# Fitting a nanobody to dynein axonemal light chain 1

A site that mixes exposed backbone, nonpolar side chains and acidic groups asks a binder to satisfy several kinds of chemistry at once. Dynein axonemal light chain 1 presented such a site, made up of a short strand and the loops and helical segments around it. None of the nanobodies described here was made or assayed, so all structures and effects on binding are predictions.

Target sequence: MQEAVGDTLEELWISYNFIEKLKGIQCMKNLKVLYMSNNLVKDWGEFVRLADLPCLADLVFVGNPLEEKHSAEGTWMDEACKRLPNLKKLDGKGEENTD

Starting nanobody: EVQLVESGGGLVQAGGSLRLFCAASGFTVSDYLIAWLRQAPGKRREWVADIFFFGITHYADSVKDRFTISRDNAKNTVSLQMNSLKPEDTAIYFCARTPPGKIEVGRHNVEQYPYWGQGTQVTVSS

A model of the two together, with the target as the first chain:
Amino acid sequence: MQEAVGDTLEELWISYNFIEKLKGIQCMKNLKVLYMSNNLVKDWGEFVRLADLPCLADLVFVGNPLEEKHSAEGTWMDEACKRLPNLKKLDGKGEENTD
Amino acid sequence: EVQLVESGGGLVQAGGSLRLFCAASGFTVSDYLIAWLRQAPGKRREWVADIFFFGITHYADSVKDRFTISRDNAKNTVSLQMNSLKPEDTAIYFCARTPPGKIEVGRHNVEQYPYWGQGTQVTVSS
Repeated sequence: MQEAVGDTLEELWISYNFIEKLKGIQCMKNLKVLYMSNNLVKDWGEFVRLADLPCLADLVFVGNPLEEKHSAEGTWMDEACKRLPNLKKLDGKGEENTD
Repeated sequence: EVQLVESGGGLVQAGGSLRLFCAASGFTVSDYLIAWLRQAPGKRREWVADIFFFGITHYADSVKDRFTISRDNAKNTVSLQMNSLKPEDTAIYFCARTPPGKIEVGRHNVEQYPYWGQGTQVTVSS
């Protein structure tokens, strides 16, 4: 088994970094919590790489250009949850917080 | 066993350069946030620079533009190139690693680093 990034990592707080691309993120097989607010991810092609994370449950993504664009259109939560259907929490909002 | 062994320290004149090396064993350096910390005589240990996945690096304001952190994954080492050295850079320099389950990138404090080596002395004379 060849791994470029540790497979023991469960929680990563990486907000306010200049991340544009998520290539390689899939190697974090045990990652459950990812706080990456205020980075520079701007398209759905990069965002969907997070679907390759089998354990990801809690994501903070607010402040990325992708989120800002779709929040201005009122579509961010719906479009993000379509692509990451197994998330339990997105930007502080839990799956149990239904109308 | 997790081990970090620092080397490359020594005595250098102000304005000179040194390159420090951190040899890691028991883990892969690219899997963790790796930092250089330093401790001057009579002072608390302070964070100097760190390096993580995605090409992320950070530097303390006091060393920005003079120090460069880099990683050699093939040798499982991290290095610190120190240019334009000043007497206030005199300290013991430690290489440090985050715990296995949680990493906070950009936190800039020593408390995140439970694993660190014995250190290497850097002395900058005027």

Residues are numbered sequentially along each chain, not by an antibody scheme. In the starting model, the nanobody's CDR1 lay near the target's N-terminus, CDR2 covered the region around target Ile14, and CDR3 ran along target Glu10 to Trp13. Each candidate was compared with its parent, the best design up to that point.

## The CDR2 patch and the CDR3 strand

Changing Ile56 to Val in CDR2 was disfavored by the calculation. Isoleucine had rested against target Ile14, Asn17 and Ile19, whereas valine kept no lasting contact, and the backbone hydrogen bond from binder Pro100 to target Thr8 also disappeared. One carbon smaller, valine probably could not reach the surface.

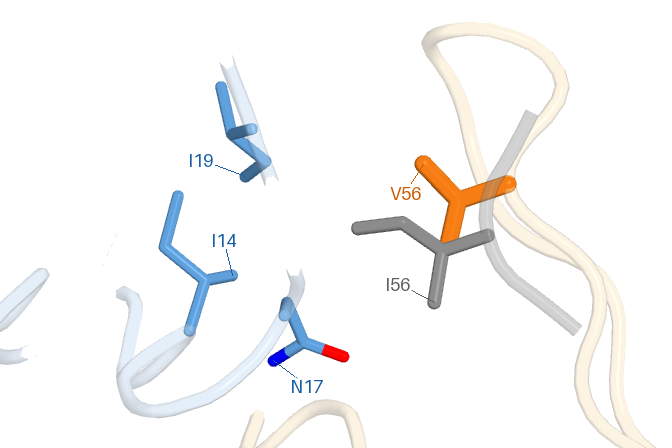
Binder Ile56 to Val, with the old side chain in gray, the new in orange, and target Ile14, Asn17 and Ile19 in blue. Each close-up shows one of several predicted models, with close polar atoms joined by dashes; the text counts only contacts that most of the models share.

Glu104 to Ala, in CDR3, left predicted binding about the same. Alanine still lay against target Trp13, now joined by binder Arg107, although the Pro100 bond to target Thr8 was lost. The carboxylate seemed dispensable, but the parent was retained.

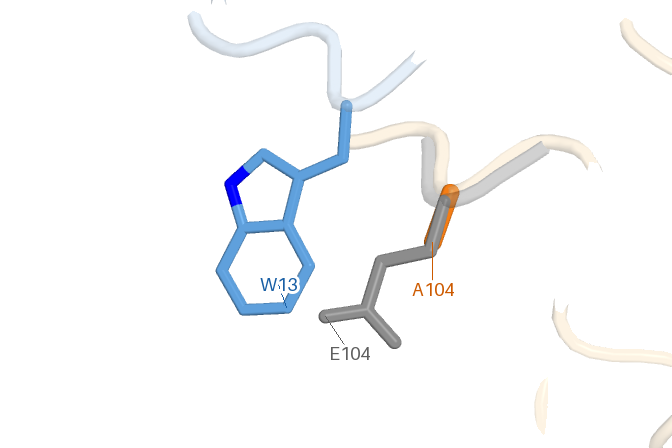
Binder Glu104 to Ala beside target Trp13.

A candidate combining Lys102 to Leu with Gly106 to Val was predicted to bind far worse, and it could not be placed reliably on the target. Lys102 had lain against target Glu11 and Trp13, forming a salt bridge with Glu11 that leucine cannot make. Gly106 had no regular contact, but valine may have restricted the loop. Either change could have been responsible.

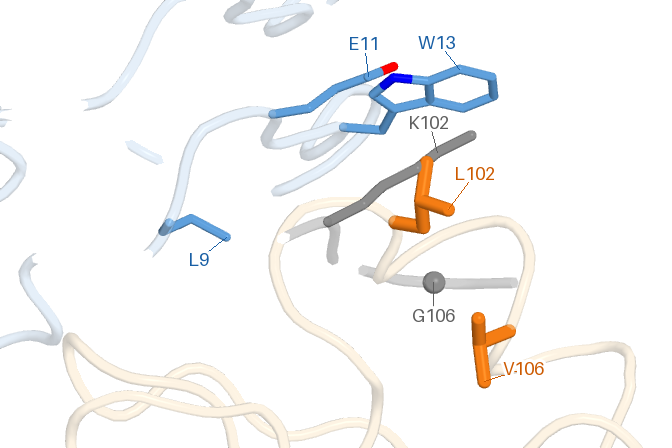
Binder Lys102 to Leu and Gly106 to Val, overlaid on the parent's pose near target Leu9, Glu11 and Trp13.

Glu104 to Leu together with Val105 to Asn was strongly disfavored, leaving no dependable binding geometry. In the parent, Glu104 touched target Trp13, while Val105 paired with the Trp13 backbone and leaned on Ile14. A polar amide may have suited that nonpolar neighbor poorly, though its effect was not separated from the leucine's.

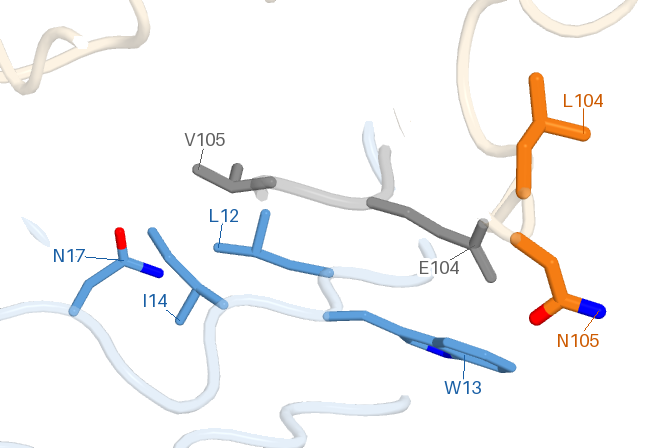
Binder Glu104 to Leu and Val105 to Asn, overlaid on the parent's pose near target Leu12, Trp13 and Ile14.

Pairing Phe54 to Arg with Lys102 to Asn was expected to hurt greatly, and no convincing complex emerged. The phenyl ring had sat among target Ile14, Ile19, Leu22 and Ile25, where a charge would probably be costly to bury. Asparagine also gave up the charge that had paired with target Glu11.

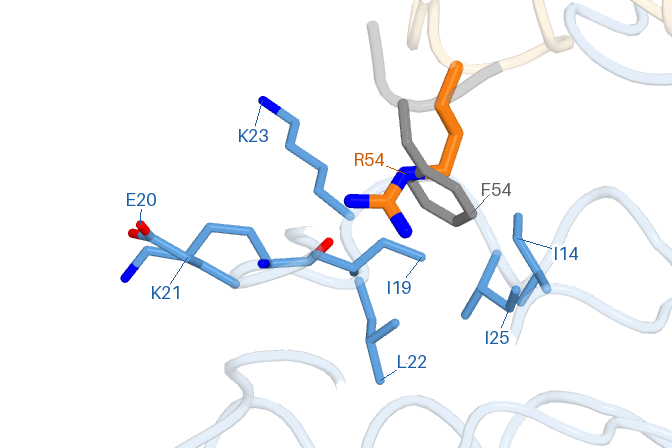
Binder Phe54 to Arg, overlaid on the parent's pose among target Ile14, Ile19, Leu22 and Ile25.

Asp31 to Glu with Phe54 to Lys was predicted to bind much worse, again with an uncertain placement. Asp31 had touched target Val5 and Gly6 and hydrogen-bonded to the Gly6 backbone, a fit that a longer side chain might disturb. Lysine, meanwhile, brought a charge to the nonpolar cluster.

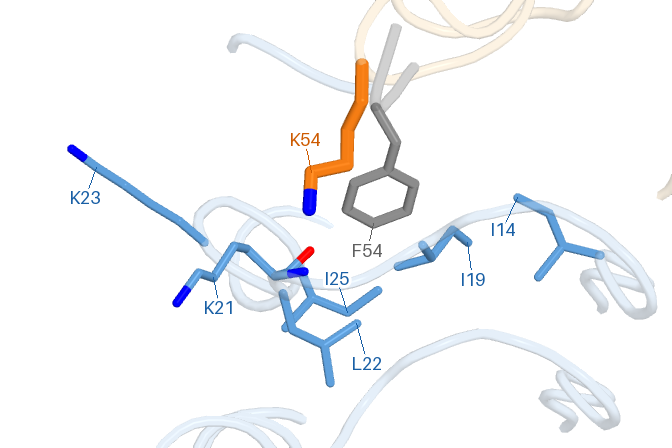
Binder Phe54 to Lys, overlaid on the parent's pose among target Ile14, Ile19, Leu22 and Ile25.

Gly101 to Lys was favored by the calculation. The residue kept its backbone hydrogen bonds with target Glu10 and Glu11, and its new side chain lay along Glu10 and formed a salt bridge with it. Adding a complementary charge without disturbing the strand pairing plausibly explained the gain. This candidate became the parent.

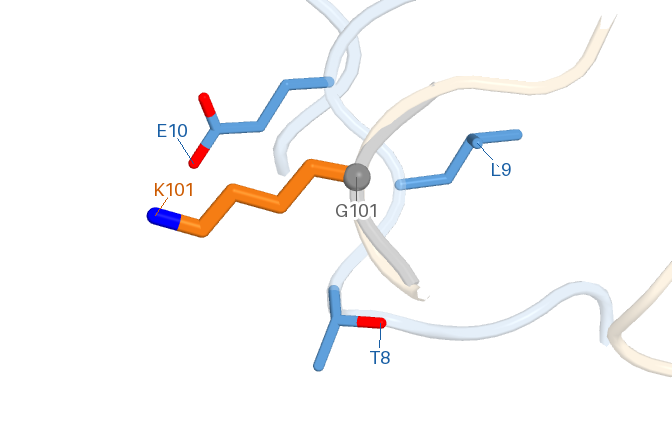
Binder Gly101 to Lys near target Thr8, Leu9 and Glu10.

The calculation strongly disfavored Phe54 to Asn combined with Glu104 to Gly, and it gave no trustworthy pose. In this parent, Phe54 contacted target Ile19 and Ile25, and Glu104 contacted Trp13. Charged and neutral polar replacements of Phe54 had now fared alike, suggesting a need for nonpolar bulk, although each came with a second change.

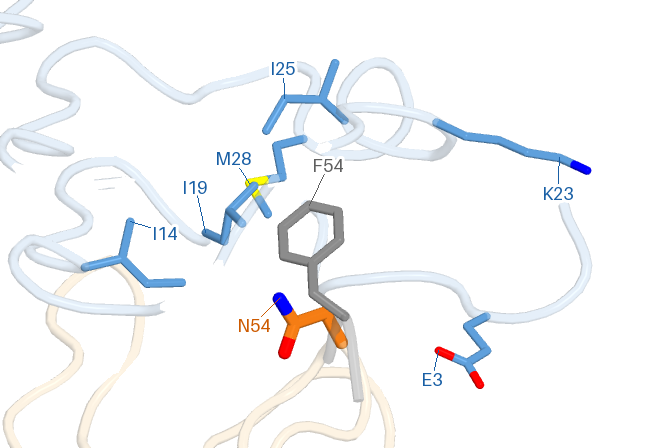
Binder Phe54 to Asn, overlaid on the parent's pose near target Ile14, Ile19 and Ile25.

Ile103 to Val was expected to hurt. Valine preserved both the backbone bonds with target Glu11 and Trp13 and the contacts with Leu9 and Leu12, but perhaps filled the space less completely. Elsewhere, binder Phe54 gained contact with target Gly24, while binder Asp31 and Ile56 parted from target Gly6 and Asn17, respectively.

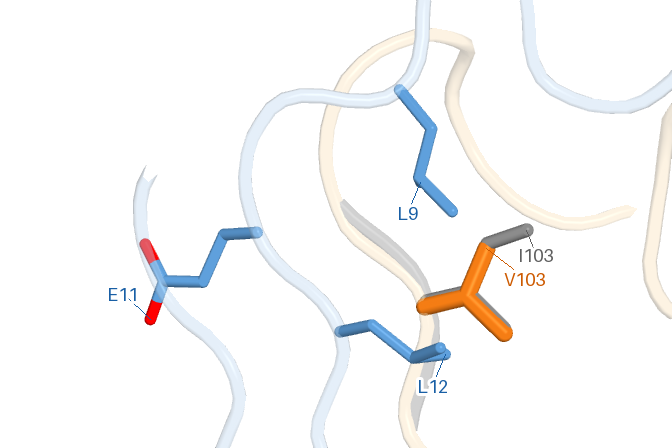
Binder Ile103 to Val beside target Leu9, Glu11 and Leu12.

## The target's N-terminus and the interface rim

With Ser30 to Asn and Pro99 to Gly, the nanobody was predicted to bind far better, and both changes were carried forward. Neither position held a steady target contact before or after. Instead, new hydrogen bonds joined binder Gly26 and Tyr32 to target Glu3, and the binder's Phe27 backbone to target Gln2. Binder Asp31 released target Gly6, and Lys101 no longer lay along target Glu10. Removing the proline ring may have let the loops settle differently, but the credit could not be divided between the changes.

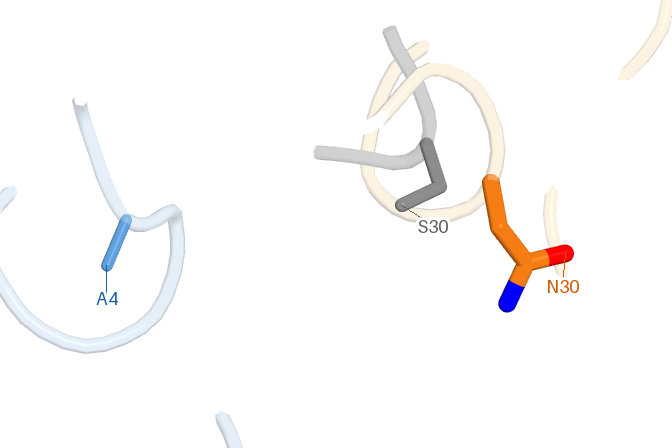
Binder Ser30 to Asn near target Ala4.

Shortening Glu104 to Asp was disfavored. Aspartate still touched target Trp13, and binder Lys101 regained a salt bridge with target Glu10, but the new CDR1 bonds to target Gln2 and Glu3 vanished. Since alanine had been tolerated in an earlier parent, length alone was an unlikely cause, and the local contacts did not explain the distant losses.

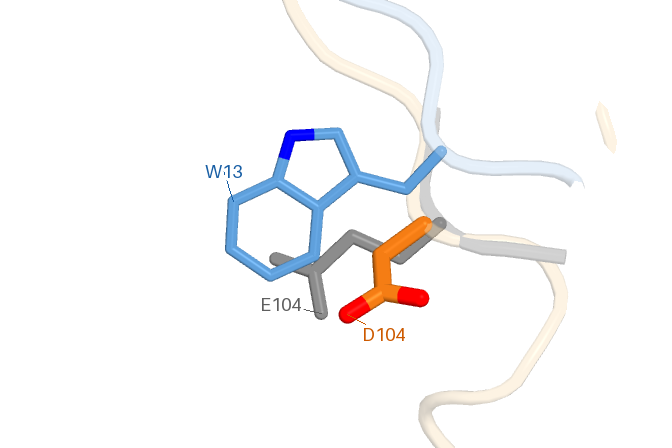
Binder Glu104 to Asp beside target Trp13.

Thr57 to Ile with Asn109 to Thr was expected to help, and this candidate became the parent. Neither position engaged the target steadily in either design, but binder Ile56 picked up contact with target Ile14. An indirect adjustment of CDR2 was possible, though neither change was examined alone.

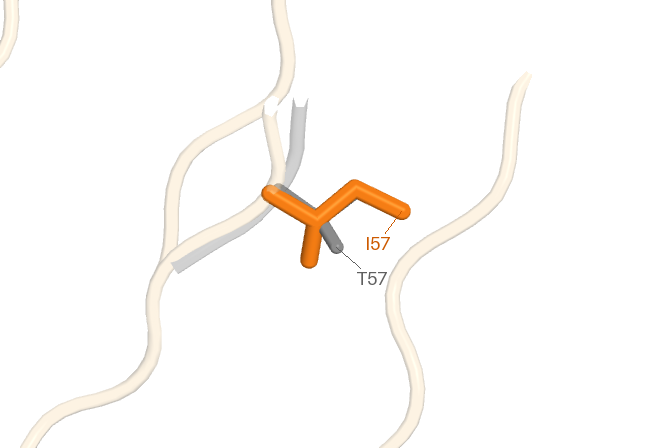
Binder Thr57 to Ile, with no target residue near enough to be drawn.

## Contacts across the three loops

Exchanging Lys101 to Arg gave a candidate predicted to bind worse. Arginine retained the backbone bonds with target Glu10 and Glu11 and even added contact with Glu10. The contacts did not account for the result, but positive charge alone was evidently not enough.

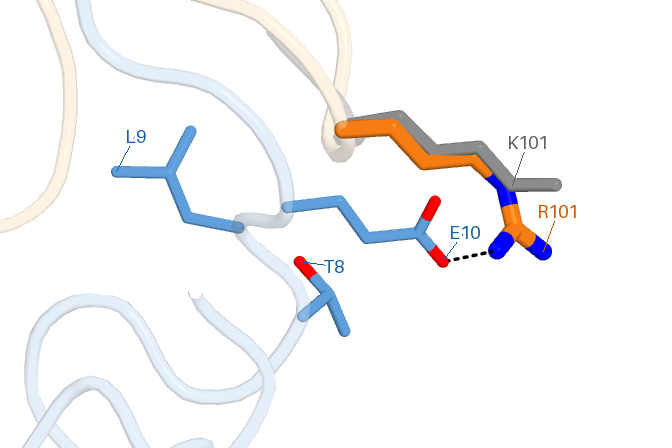
Binder Lys101 to Arg near target Thr8, Leu9 and Glu10.

Phe27 to Pro and Tyr32 to Gly, both in CDR1, were together expected to hurt severely. Tyrosine had hydrogen-bonded to target Glu3 and the Val5 backbone while resting on Val5, which glycine only grazed. Proline lost the faint contacts of Phe27 with target Gln2 and Glu3, and binder Gly26 and Arg97 lost their backbone bond and salt bridge with Glu3. New contacts from binder Asp31 to the target's Val5 backbone and from Lys101 to target Glu10 apparently could not compensate.

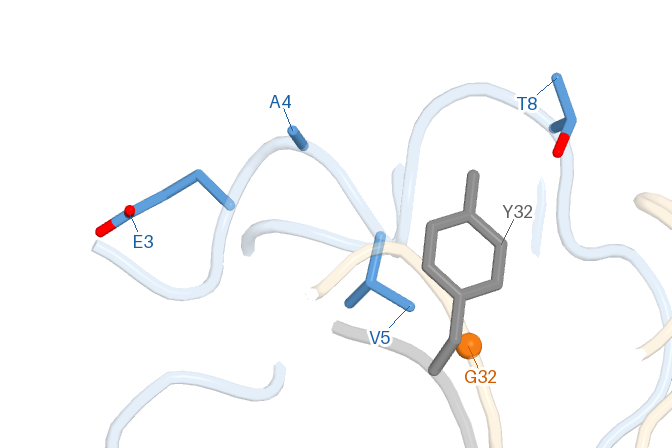
Binder Tyr32 to Gly near target Glu3, Ala4 and Val5.

Returning Lys101 to Gly while changing Glu104 to Met was disfavored by the calculation. The backbone bonds with target Glu10 and Glu11 persisted, as did the contact with Trp13. The result agreed with the earlier preference for lysine over glycine, but the contacts offered no explanation, and methionine may have contributed.

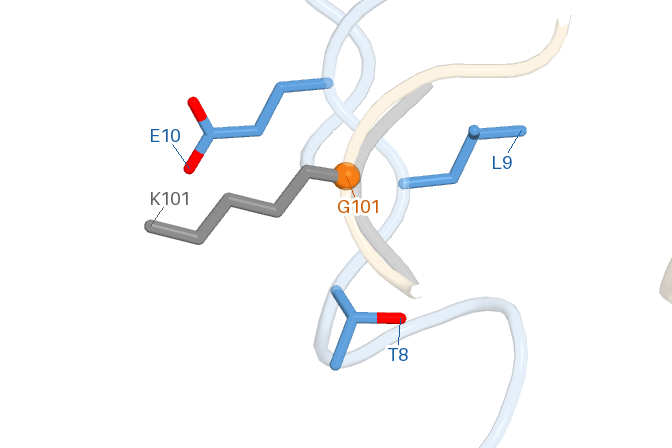
Binder Lys101 to Gly near target Thr8, Leu9 and Glu10.

Ile56 to Met was predicted to make binding far worse. Methionine still reached target Ile14, Asn17 and Ile19, and binder Lys101 gained contact with target Glu10. However, binder Gly26 and Arg97 let go of target Glu3, and Tyr32 lost its bond to the target's Val5 backbone. Taken with the valine result, this suggested that both the size and the shape of isoleucine helped seat the nanobody.

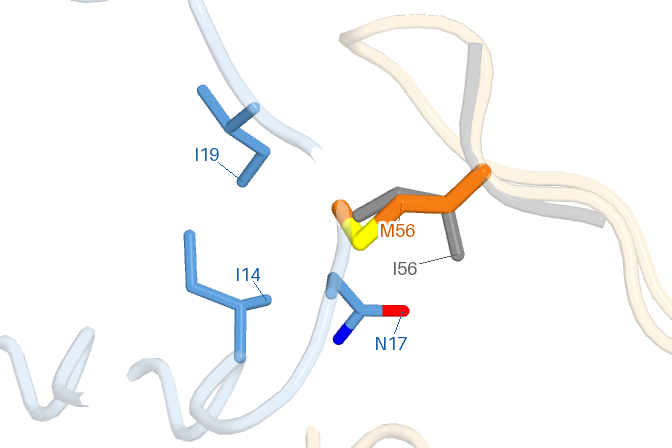
Binder Ile56 to Met beside target Ile14, Asn17 and Ile19.

Pro100 to His combined with Glu104 to Leu was expected to hurt. Histidine kept proline's interactions with target Thr8 and Leu9, and leucine stayed against Trp13. Binder Arg107 replaced Lys102 on that tryptophan, and Tyr32 lost its bond to the target's Val5 backbone. Either change might have caused these shifts.

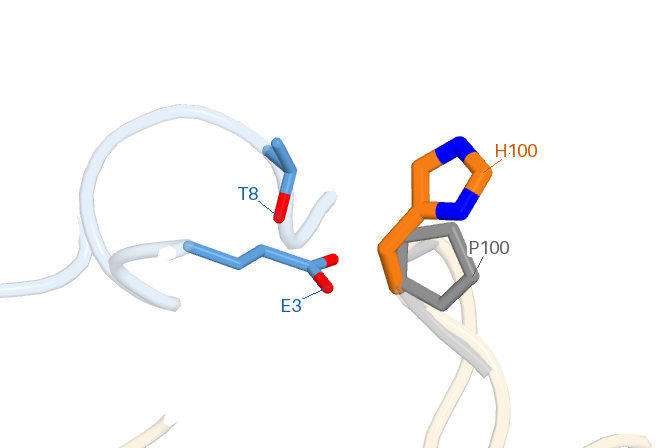
Binder Pro100 to His near target Glu3 and Thr8.

Phe27 to Ser with Ile103 to Arg was heavily disfavored. Arginine maintained the strand pairing, but placed a charged residue against target Leu9 and Leu12, probably a poor match. Serine lost the light touch on target Gln2 and Glu3. Although binder Lys101 gained contact with target Glu10, the hydrogen bonds from Gly26 and Tyr32 to the target's N-terminal segment disappeared, so the penalty could have arisen in either loop.

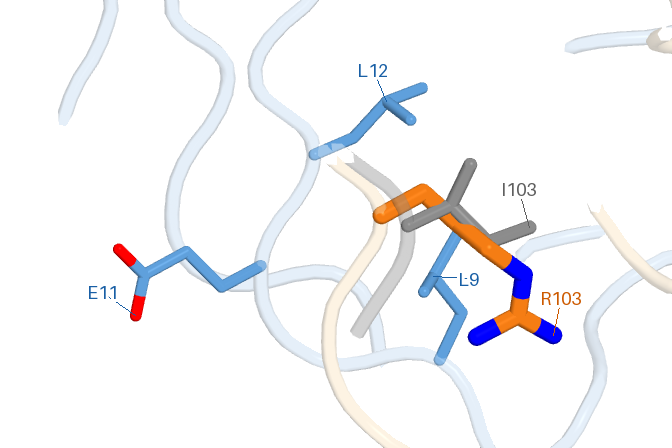
Binder Ile103 to Arg beside target Leu9, Glu11 and Leu12.

## The interface as a whole

The best design carried Ser30 to Asn, Thr57 to Ile, Pro99 to Gly, Gly101 to Lys and Asn109 to Thr. It was predicted to bind far better than the starting nanobody, and its interface was modelled with confidence.

Final nanobody: EVQLVESGGGLVQAGGSLRLFCAASGFTVNDYLIAWLRQAPGKRREWVADIFFFGIIHYADSVKDRFTISRDNAKNTVSLQMNSLKPEDTAIYFCARTGPKKIEVGRHTVEQYPYWGQGTQVTVSS

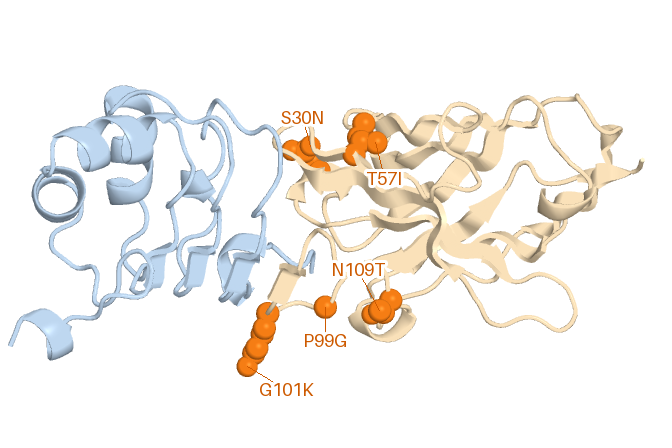
The final complex, with the target in pale blue, the binder in pale orange, and side chains that differ from the start as orange spheres.

The predictions favored a binder whose CDR3 backbone, at positions 100, 101, 103 and 105, paired with the target from Leu9 to Trp13. Along this binder strand, lysine was preferred to glycine or arginine at 101, and isoleucine to valine at 103. The best design also kept a positive Lys102 beside target Glu11 and a nonpolar Val105 against target Ile14. Binder position 104 accepted alanine but fared worse with aspartate.

In CDR2, the calculation favored nonpolar side chains of the appropriate shape, with Phe52, Phe54 and Ile56 covering the patch around target Ile14. At the target's N-terminal segment, it favored keeping Glu3 held by the binder's Gly26 backbone, the hydrogen-bonding aromatic Tyr32 and the positive Arg97. Paired changes outside the direct contacts, at 30 and 99 and at 57 and 109, were also expected to help.

The predictions argued against trimming or reshaping binder Ile56. With less certainty, because the changes came in pairs, they also argued against polar or charged residues at 54, 103 and 105, loss of the charge at 102, and removal of the aromatic rings from CDR1.